# Substitutions in an antibody Fv against a bacterial dehydratase

The target is a bacterial 3-hydroxydecyl-(acyl carrier protein) dehydratase.

Target sequence: MFSSDEICQLIPHAGAMCLIDFVEKWDKDSILCTTQTHQKQDNPLLSNGILHTSALIEYGAQAMAVHGALIAKESKEKMQKGYLAALRGIDFYQNAEINSVTSPLVIEATRRLASHGNMIYDFLITSEGENLISGRATVVAIFND

Starting Fv, with heavy (HC) and light (LC) chains each numbered sequentially: VH: QVQLQESGPGLVKPSETLSLTCTVSGFSVKDDNWHWVRQAPGKGLEWLGVISTSRDTNYNTPFTSRLTISVDTSKNQFSLKLSSVTAADTAVYYCAREFLHAFDHWGQGTLVTVSS VL: EIVLTQSPDFQSVTPKEKVTITCRASQSVSWVLHWYQQKPDQSPKLLIKHISTLQSGIPSRFSGSGSGTDFTLTINSLEAEDAATYYCQQSFNKPLTFGQGTKLEIK

Here is the predicted structure of the unmutated complex.
């Protein structure tokens, strides 16, 4: 389990743009994160006071970046840069404003492929066991050796 | 590392309450989601329910009125109570740990027979 | 409730042959589908999680594939120890459900 401060040091995001509160569980293939930052009024993804379901893609991307950074740390590498390169099969299961969701978000991602910083993940985000979004993303990360 | 062991009576009379305990070793019971699954003789697997880290429960629809799953953190155990049992509740009962949606650790299973 | 239908229910197979077991979901389960092996008088054992991720300690002759509603477990070169019943299971929607099982026996 990792705290928000530890998570923000792993990925190139700081302050309010660091969206993940906890890494609950992870292994070489998968990660589970939780957060309540969707409820914060200083959330940088708000648009006219609304956190839209499409913002959950960034939550997924950060969990994927954290997973990549944790794996790299075990190999004594540090992630310098990461970006979301592609999305596939994005399904939205709710049309609610995400900032009105009162329970923590649970963010899960499973890595399908990894080659020199090119990584493909499937992800699912839920709250209280109700599905919010699922999809597939390609993340590119650059590491220092 | 993680080990699960079911315990409880192997014989329960009809209309009484079936009560089972799963003892967890190698992990703290408060840190994971814990499931009960059963298997009637010669039949497939049937999910009964789960208790989450937040102590919320979710039960399979046929069991919502009869099933209680609870956690005892002081004993590192979680439990199942199934009330008003009939012969249809005769099965092997398994406890299981959830990791990233999958059941990666299972107990050995315990047969419970419902008979007068 | 999501119904998982496996095919076949039973198969008698020759060692070293390729075995394919299918699992069809009544609606999409996204990527949250798993495979278990159960030998006689034993607990189920996780083989493959999340469609295709091989669980630690499971031989590489086992593989999983699929998407959406159609999933496949493959044993590329059957060993005698693989005689067992195989279950798919979804964790996408509650209640969690299992397929009815596929029993493999050795000829």
């Amino acid at each position: 389990m990792f705290s928000s401060d530890e998570i923000c040091q792993l990925i190139p995001h700081a302050g309010a743009m660091c969206l993940i509160d906890f890494v609950e569980k992870w292994d070489k293939d998968s990660i589970l994160c939780t957060t309540q930052t969707h409820q914060k009024q200083d959330n940088p993804l708000l648009s006219n006071g609304i956190l839209h379901t499409s913002a959950l893609i960034e939550y997924g991307a950060q969990a994927m970046a954290v997973h990549g950074a944790l794996i790299a740390k075990e190999s004594k590498e540090k992630m310098q840069k990461g970006y979301l390169a592609a999305l596939r099969g994005i399904d939205f299961y709710q049309n609610a404003e995400i900032n009105s969701v009162t329970s923590p978000l649970v963010i899960e991602a499973t890595r399908r492929l990894a080659s020199h910083g090119n990584m493909i993940y499937d992800f699912l985000i839920t709250s209280e066991g109700e599905n919010l979004i699922s999809g597939r993303a390609t993340v590119v990360a650059i590491f220092n050796d | 590392q993680v080990q699960l062991q079911e315990s409880g009576p192997g014989l329960v009379k009809p209309s009484e309450t079936l009560s089972l305990t799963c003892t967890v070793s190698g992990f703290s019971v408060k840190d994971d989601n814990w499931h009960w699954v059963r298997q009637a003789p010669g039949k497939g697997l049937e999910w009964l329910g789960v208790i989450s880290t937040s102590r919320d429960t979710n039960y399979n629809t046929p069991f919502t009125s009869r099933l209680t799953i609870s956690v005892d953190t002081s004993k590192n155990q979680f439990s199942l109570k199934l009330s008003s049992v009939t012969a249809a509740d005769t099965a092997v009962y398994y406890c299981a740990r959830e990791f990233l949606h999958a059941f990666d650790h299972w107990g050995q299973g315990t047969l419970v027979t419902v008979s007068s | 409730e999501i119904v998982l239908t496996q095919s076949p229910d039973f198969q008698s197979v020759t060692p070293k042959e390729k075995v394919t077991i299918t699992c069809r979901a009544s609606q999409s389960v996204s990527w949250v589908l798993h495979w278990y092996q159960q030998k006689p008088d034993q607990s189920p054992k996780l083989l493959i999680k999340h469609i295709s991720t091989l669980q630690s300690g499971i031989p590489s002759r086992f593989s999983g594939s699929g998407s959406g509603t159609d999933f496949t477990l493959t044993i590329n070169s059957l060993e005698a120890e693989d005689a067992a019943t195989y279950y798919c299971q979804q964790s996408f929607n509650k209640p969690l459900t299992f397929g009815q099982g596929t029993k493999l026996e050795i000829k």

All structures and binding outcomes described here are computed predictions rather than measurements.

## 1. LC Lys49→Arg

Incorporating LC Lys49→Arg is predicted to reduce affinity sharply relative to the starting design, which serves as the baseline. This framework lysine forms a salt bridge with target Asp27. Arginine keeps the bridge, but neighboring LC His50 loses its packing against target Thr110. The larger guanidinium group may disturb its surroundings even though the charge is conserved.

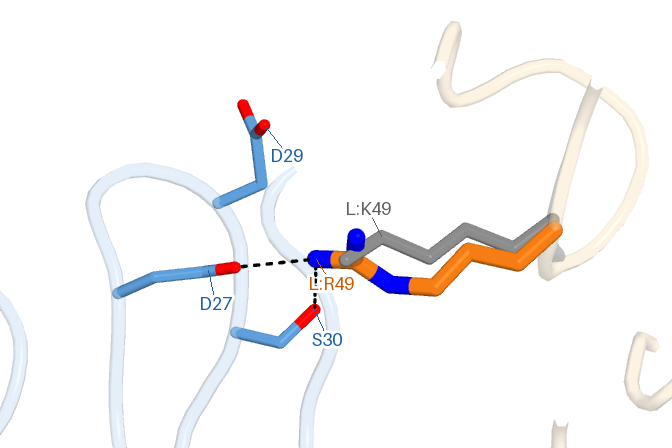
LC Lys49→Arg, with the old side chain in gray, the new one in orange, and target Asp27, Asp29 and Ser30 in blue. Here and below, any dashes link polar atoms that lie close in one sampled model; the text follows the consensus of the predictions, so the two can differ.

## 2. LC Ser30→His

Within the binder, the LC Ser30→His change greatly decreases predicted affinity for the target. The serine, in CDR-L1, only grazes target Ser134. With histidine, the complex has no reliably modelled arrangement, so the cause is uncertain. A position with little direct contact can still be sensitive to substitution.

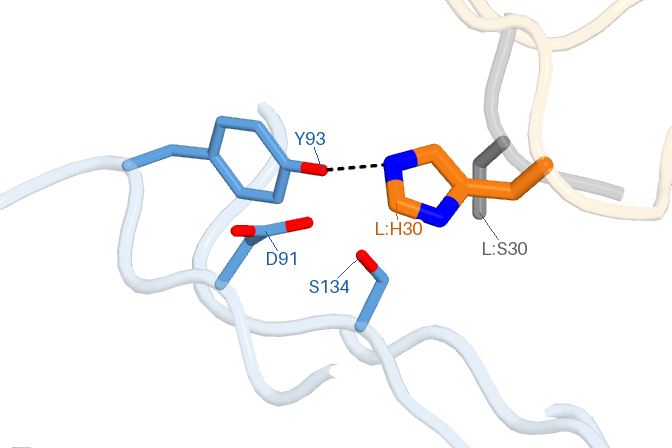
LC Ser30→His, shown with target Asp91, Tyr93 and Ser134.

## 3. LC Lys49→Tyr

The expected effect of LC Lys49→Tyr on affinity is strongly detrimental. A neutral aromatic side chain cannot reproduce the lysine's salt bridge to target Asp27, and no dependable binding geometry emerges. Since arginine also fares poorly, the position probably depends on lysine's slender, flexible shape as well as its charge.

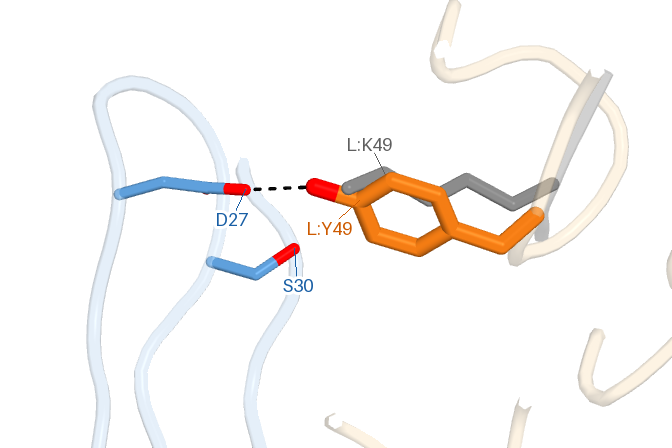
LC Lys49→Tyr, shown with target Asp27 and Ser30.

## 4. LC Ser30→Lys

For the LC Ser30→Lys candidate, computed affinity falls far below the baseline. Where serine merely brushes target Ser134, lysine forms a salt bridge with target Asp91 and a hydrogen bond to the backbone of target Gly89. Elsewhere, however, LC Trp31 loses its hydrogen bond to the backbone of target Phe123, and HC Arg97 comes close to the like charge of target Lys25. These costs may outweigh the local gains. Together with the histidine result, this suggests that the position suits a small residue.

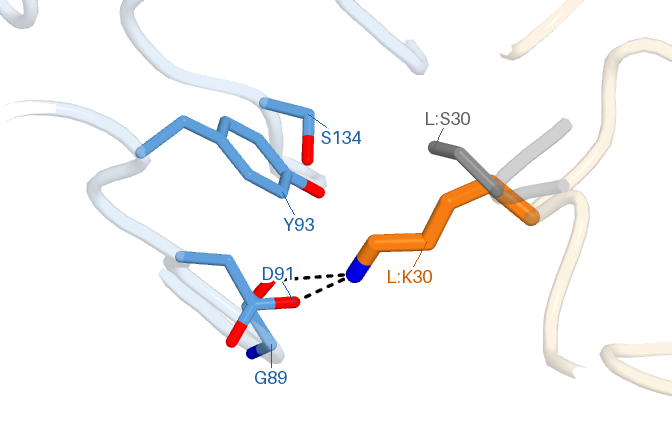
LC Ser30→Lys, shown with target Gly89, Asp91, Tyr93 and Ser134.

## 5. LC Ser52→Trp

The modelled effect of LC Ser52→Trp on binding is highly unfavorable. This CDR-L2 serine hydrogen-bonds to target Arg112. Tryptophan replaces a compact hydroxyl with a bulky ring poorly suited to accepting a hydrogen bond from arginine. Either the size or the missing acceptor could be responsible, but the candidate's placement is too uncertain to tell.

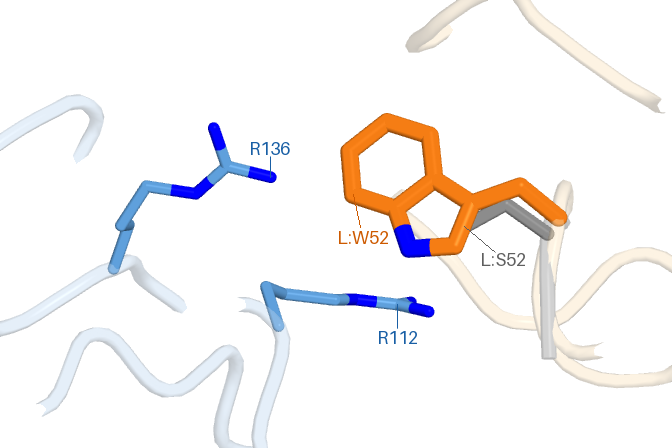
LC Ser52→Trp, shown with target Arg112 and Arg136.

## 6. HC Leu100→His

Incorporating HC Leu100→His is expected to reduce affinity severely. In the baseline, this CDR-H3 leucine rests against target Ser30 and Leu32. The histidine candidate yields no trustworthy bound structure. A flat, polar imidazole is plausibly a poor replacement for a branched hydrocarbon that meets another leucine across the interface.

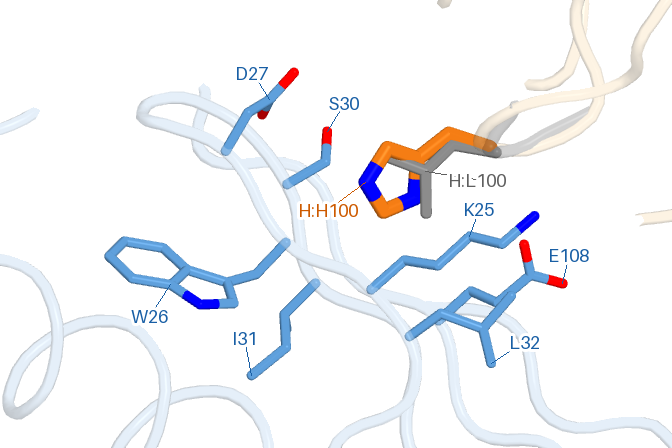
HC Leu100→His, overlaid on the baseline pose, with target residues including Lys25, Ser30, Leu32 and Glu108.

## 7. LC His50→Gln

The LC His50→Gln change markedly decreases the binder's predicted affinity for the target. The CDR-L2 histidine lies against target Thr110 and hydrogen-bonds to it, while its backbone bonds to target Arg112. Glutamine can also donate and accept hydrogen bonds, so polarity alone appears insufficient. Without a well-defined complex, the contacts cannot explain the loss.

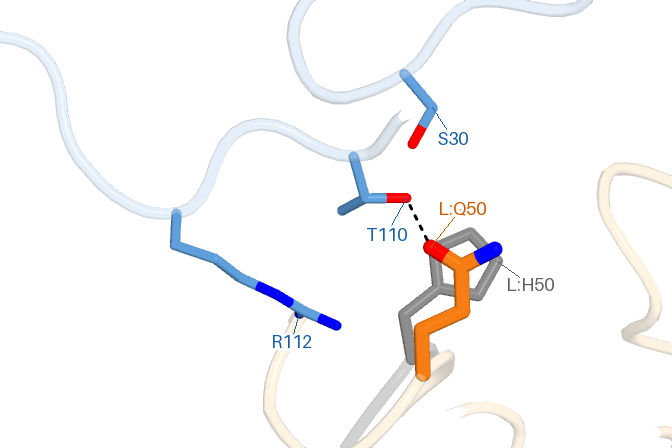
LC His50→Gln, shown with target Ser30, Thr110 and Arg112.

## 8. HC Phe99→Ser

The computed effect of HC Phe99→Ser on affinity is strongly detrimental. The CDR-H3 phenylalanine leans on target Lys25, a residue whose long methylene chain offers a nonpolar surface. Serine is probably too small to preserve that packing, although its own contacts cannot be assigned with confidence.

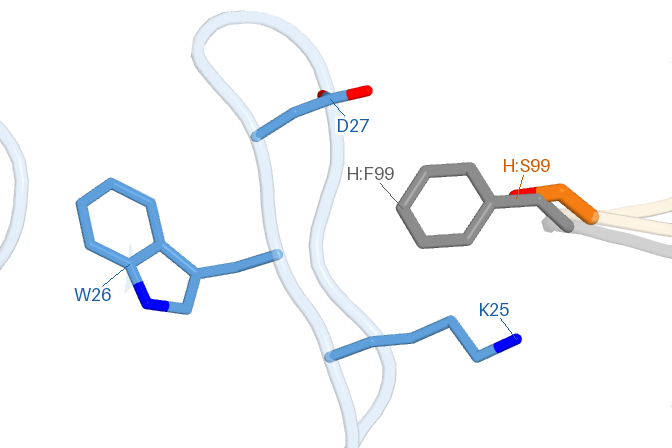
HC Phe99→Ser, shown with target Lys25, Trp26 and Asp27.

## 9. HC Phe99→Trp

For the HC Phe99→Trp candidate, predicted affinity rises relative to the baseline. Tryptophan retains the packing against target Lys25 and adds a hydrogen bond to target Asp27. The gain likely reflects the indole's combination of a broad aromatic face with an NH donor, which phenylalanine lacks. This candidate becomes the baseline.

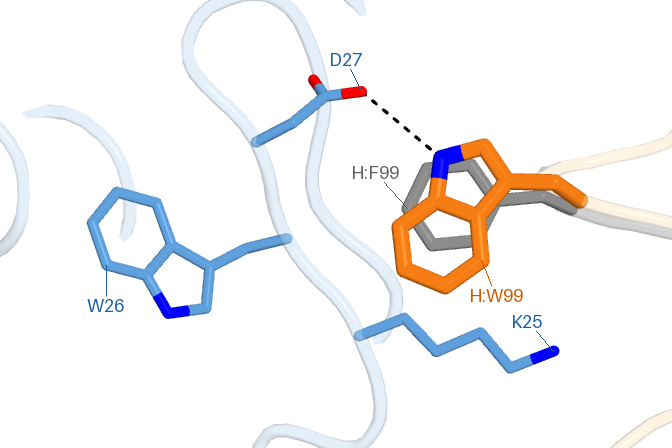
HC Phe99→Trp, shown with target Lys25, Trp26 and Asp27.

## 10. LC His50→Asp

The modelled effect of LC His50→Asp on binding is roughly neutral. Aspartate gives up the packing against target Thr110 but keeps the hydrogen bond to it, along with the backbone bond to target Arg112. Next door, LC Lys49 exchanges its salt bridge with target Asp27 for a hydrogen bond to target Ser30. The histidine ring thus seems dispensable, and the contrast with the longer glutamine may reflect hydrogen-bond geometry. The baseline keeps histidine.

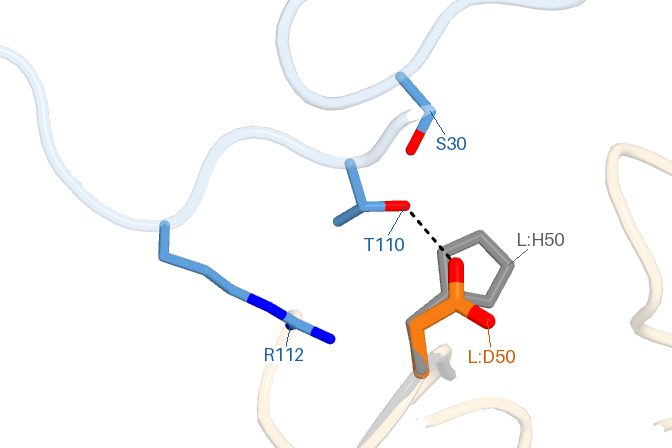
LC His50→Asp, shown with target Ser30, Thr110 and Arg112.

## 11. HC His101→Leu

Incorporating HC His101→Leu is predicted to reduce affinity greatly. This CDR-H3 histidine sits against target Glu108 and forms a hydrogen bond with it. Leucine cannot supply that bond and might leave the carboxylate shielded from water without a partner. This remains an inference, since the candidate has no clear binding mode.

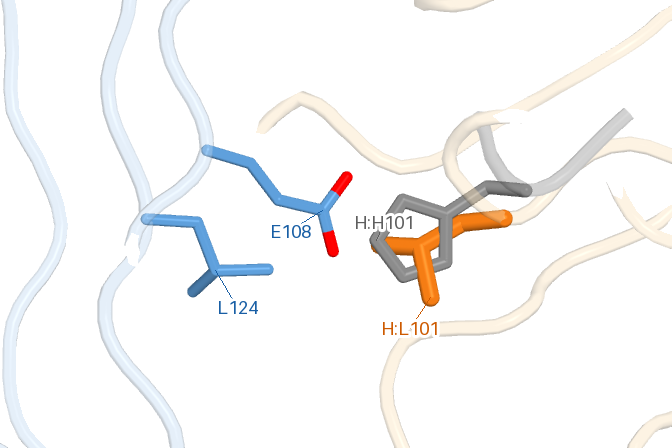
HC His101→Leu, shown with target Glu108 and Leu124.

## 12. LC Ile51→Ala

Within the binder, the LC Ile51→Ala change increases expected affinity for the target. The CDR-L2 isoleucine makes only glancing contact with target Arg112, and alanine makes no persistent target contact at all. Nearby LC Thr53, however, gains a hydrogen bond to target Arg112. The benefit appears indirect: removing bulk may let the loop and the arginine fit together more closely. Alanine joins HC Trp99 in the baseline.

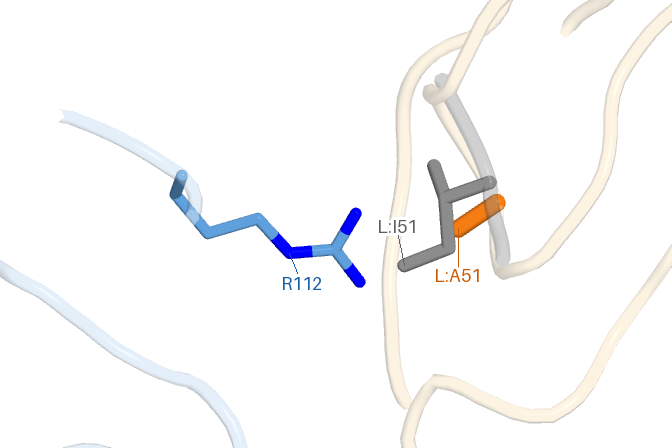
LC Ile51→Ala, shown with target Arg112.

## 13. HC Trp99→Tyr

The predicted effect of HC Trp99→Tyr on affinity is severely detrimental. Tyrosine still lies against target Lys25, but its hydrogen bond goes to the backbone of target Trp26 instead of to target Asp27. An aromatic ring bearing a donor is apparently not enough. The indole's shape and the placement of its donor toward the aspartate may both matter.

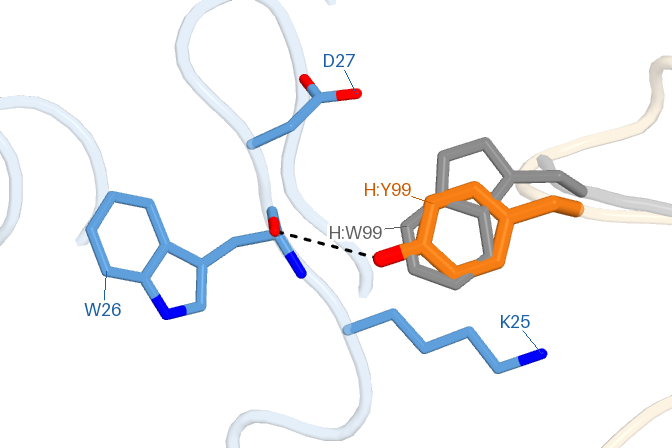
HC Trp99→Tyr, shown with target Lys25, Trp26 and Asp27.

## 14. LC Phe92→Ser

For the LC Phe92→Ser candidate, computed affinity falls steeply from the baseline. The CDR-L3 phenylalanine nestles against target Tyr93 and Asn131, and its backbone hydrogen-bonds to that asparagine. Serine could in principle keep a backbone bond, which points to the lost ring as the likelier cause. The modelled complex is too uncertain to confirm this.

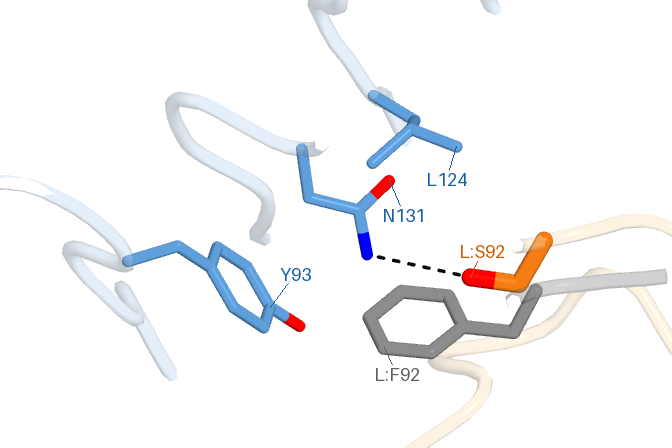
LC Phe92→Ser, shown with target Tyr93, Leu124 and Asn131.

## 15. HC His101→Arg

The modelled effect of HC His101→Arg on binding is highly favorable. Arginine maintains the packing against target Glu108 and replaces the hydrogen bond with a salt bridge. Histidine is mostly uncharged near neutral pH, whereas arginine offers the carboxylate a full positive charge. New packing also appears between HC Leu100 and target Lys25, and between LC Trp31 and target Thr110, suggesting that both chains seat more snugly. The substitution is carried into the baseline.

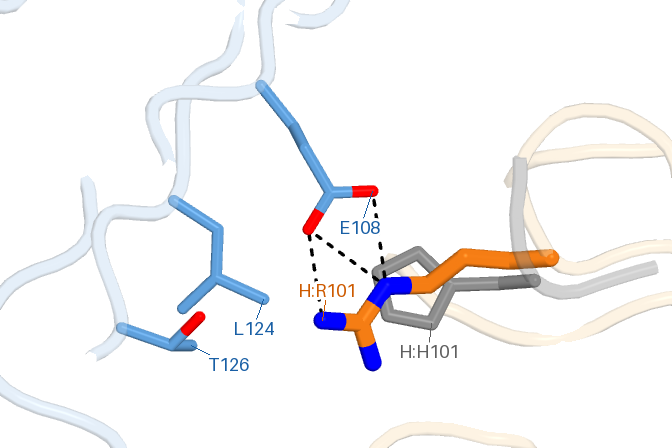
HC His101→Arg, shown with target Glu108, Leu124 and Thr126.

## 16. LC Asn93→Thr

Incorporating LC Asn93→Thr is not expected to alter affinity appreciably. The CDR-L3 asparagine hydrogen-bonds to target Asn131, and threonine does the same. One small polar side chain stands in for another without evident advantage, so asparagine stays.

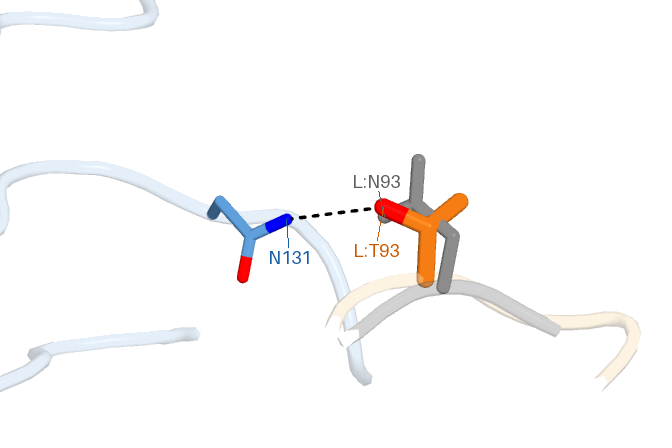
LC Asn93→Thr, shown with target Asn131.

## 17. LC Asn93→Leu

The LC Asn93→Leu change leaves the binder's predicted affinity about the same. Leucine loses the hydrogen bond to target Asn131 and retains only faint contact with it. That bond therefore seems to contribute little, perhaps because water can satisfy the same groups. The baseline is unchanged.

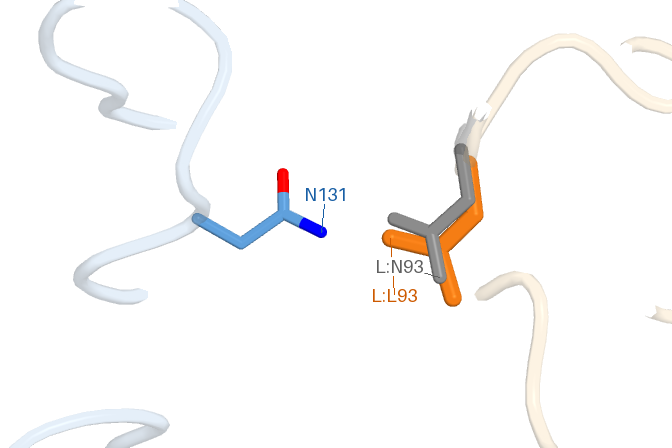
LC Asn93→Leu, shown with target Asn131.

## The resulting design and what the target favors

The best design overall combines HC Phe99→Trp/His101→Arg with LC Ile51→Ala, and is predicted to bind far better than the starting Fv, with a confidently modelled interface.

Final sequence: VH: QVQLQESGPGLVKPSETLSLTCTVSGFSVKDDNWHWVRQAPGKGLEWLGVISTSRDTNYNTPFTSRLTISVDTSKNQFSLKLSSVTAADTAVYYCAREWLRAFDHWGQGTLVTVSS VL: EIVLTQSPDFQSVTPKEKVTITCRASQSVSWVLHWYQQKPDQSPKLLIKHASTLQSGIPSRFSGSGSGTDFTLTINSLEAEDAATYYCQQSFNKPLTFGQGTKLEIK

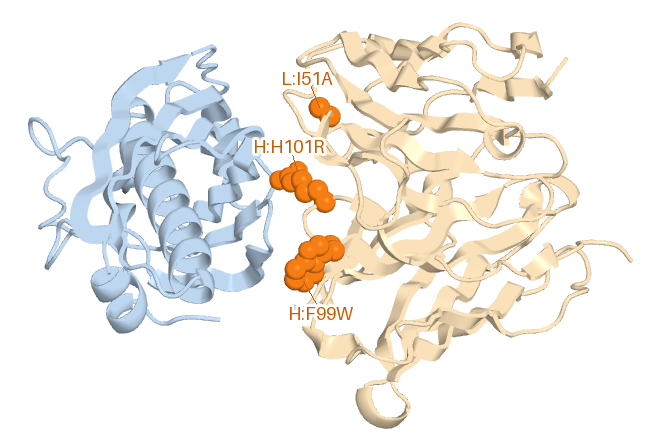
The final complex, with the target in pale blue, the binder in pale orange, and HC Trp99, HC Arg101 and LC Ala51 as orange spheres.

The site lies mostly on the target's strands. In CDR-H3, the predictions favor tryptophan at HC 99 to cover target Lys25 and bond to target Asp27, a nonpolar leucine at HC 100 against target Lys25, Ser30 and Leu32, and a positive arginine at HC 101 opposite target Glu108.

On the light chain, they favor lysine at LC 49 near target Asp27, histidine or aspartate at LC 50, and an aromatic ring at LC 92 against target Tyr93, Leu124 and Asn131. Small residues suit LC 30, where serine hydrogen-bonds to target Ser134 in the final design, and LC 51 and 52, near target Arg112. LC 93 accepts both polar and nonpolar replacements. HC Asp32 pairs with target Lys25, LC Trp31 spans target Thr110 and Asp122 through Leu124, and LC Thr53 meets target Asp29 and Arg112, although no substitution tests these positions.

The predictions disfavor enlarging LC Ser30 or Ser52, removing the rings at HC 99 or LC 92, and placing histidine at HC 100, leucine at HC 101 or tyrosine at LC 49. They also caution against seemingly conservative choices: arginine at LC 49, glutamine at LC 50 and tyrosine at HC 99.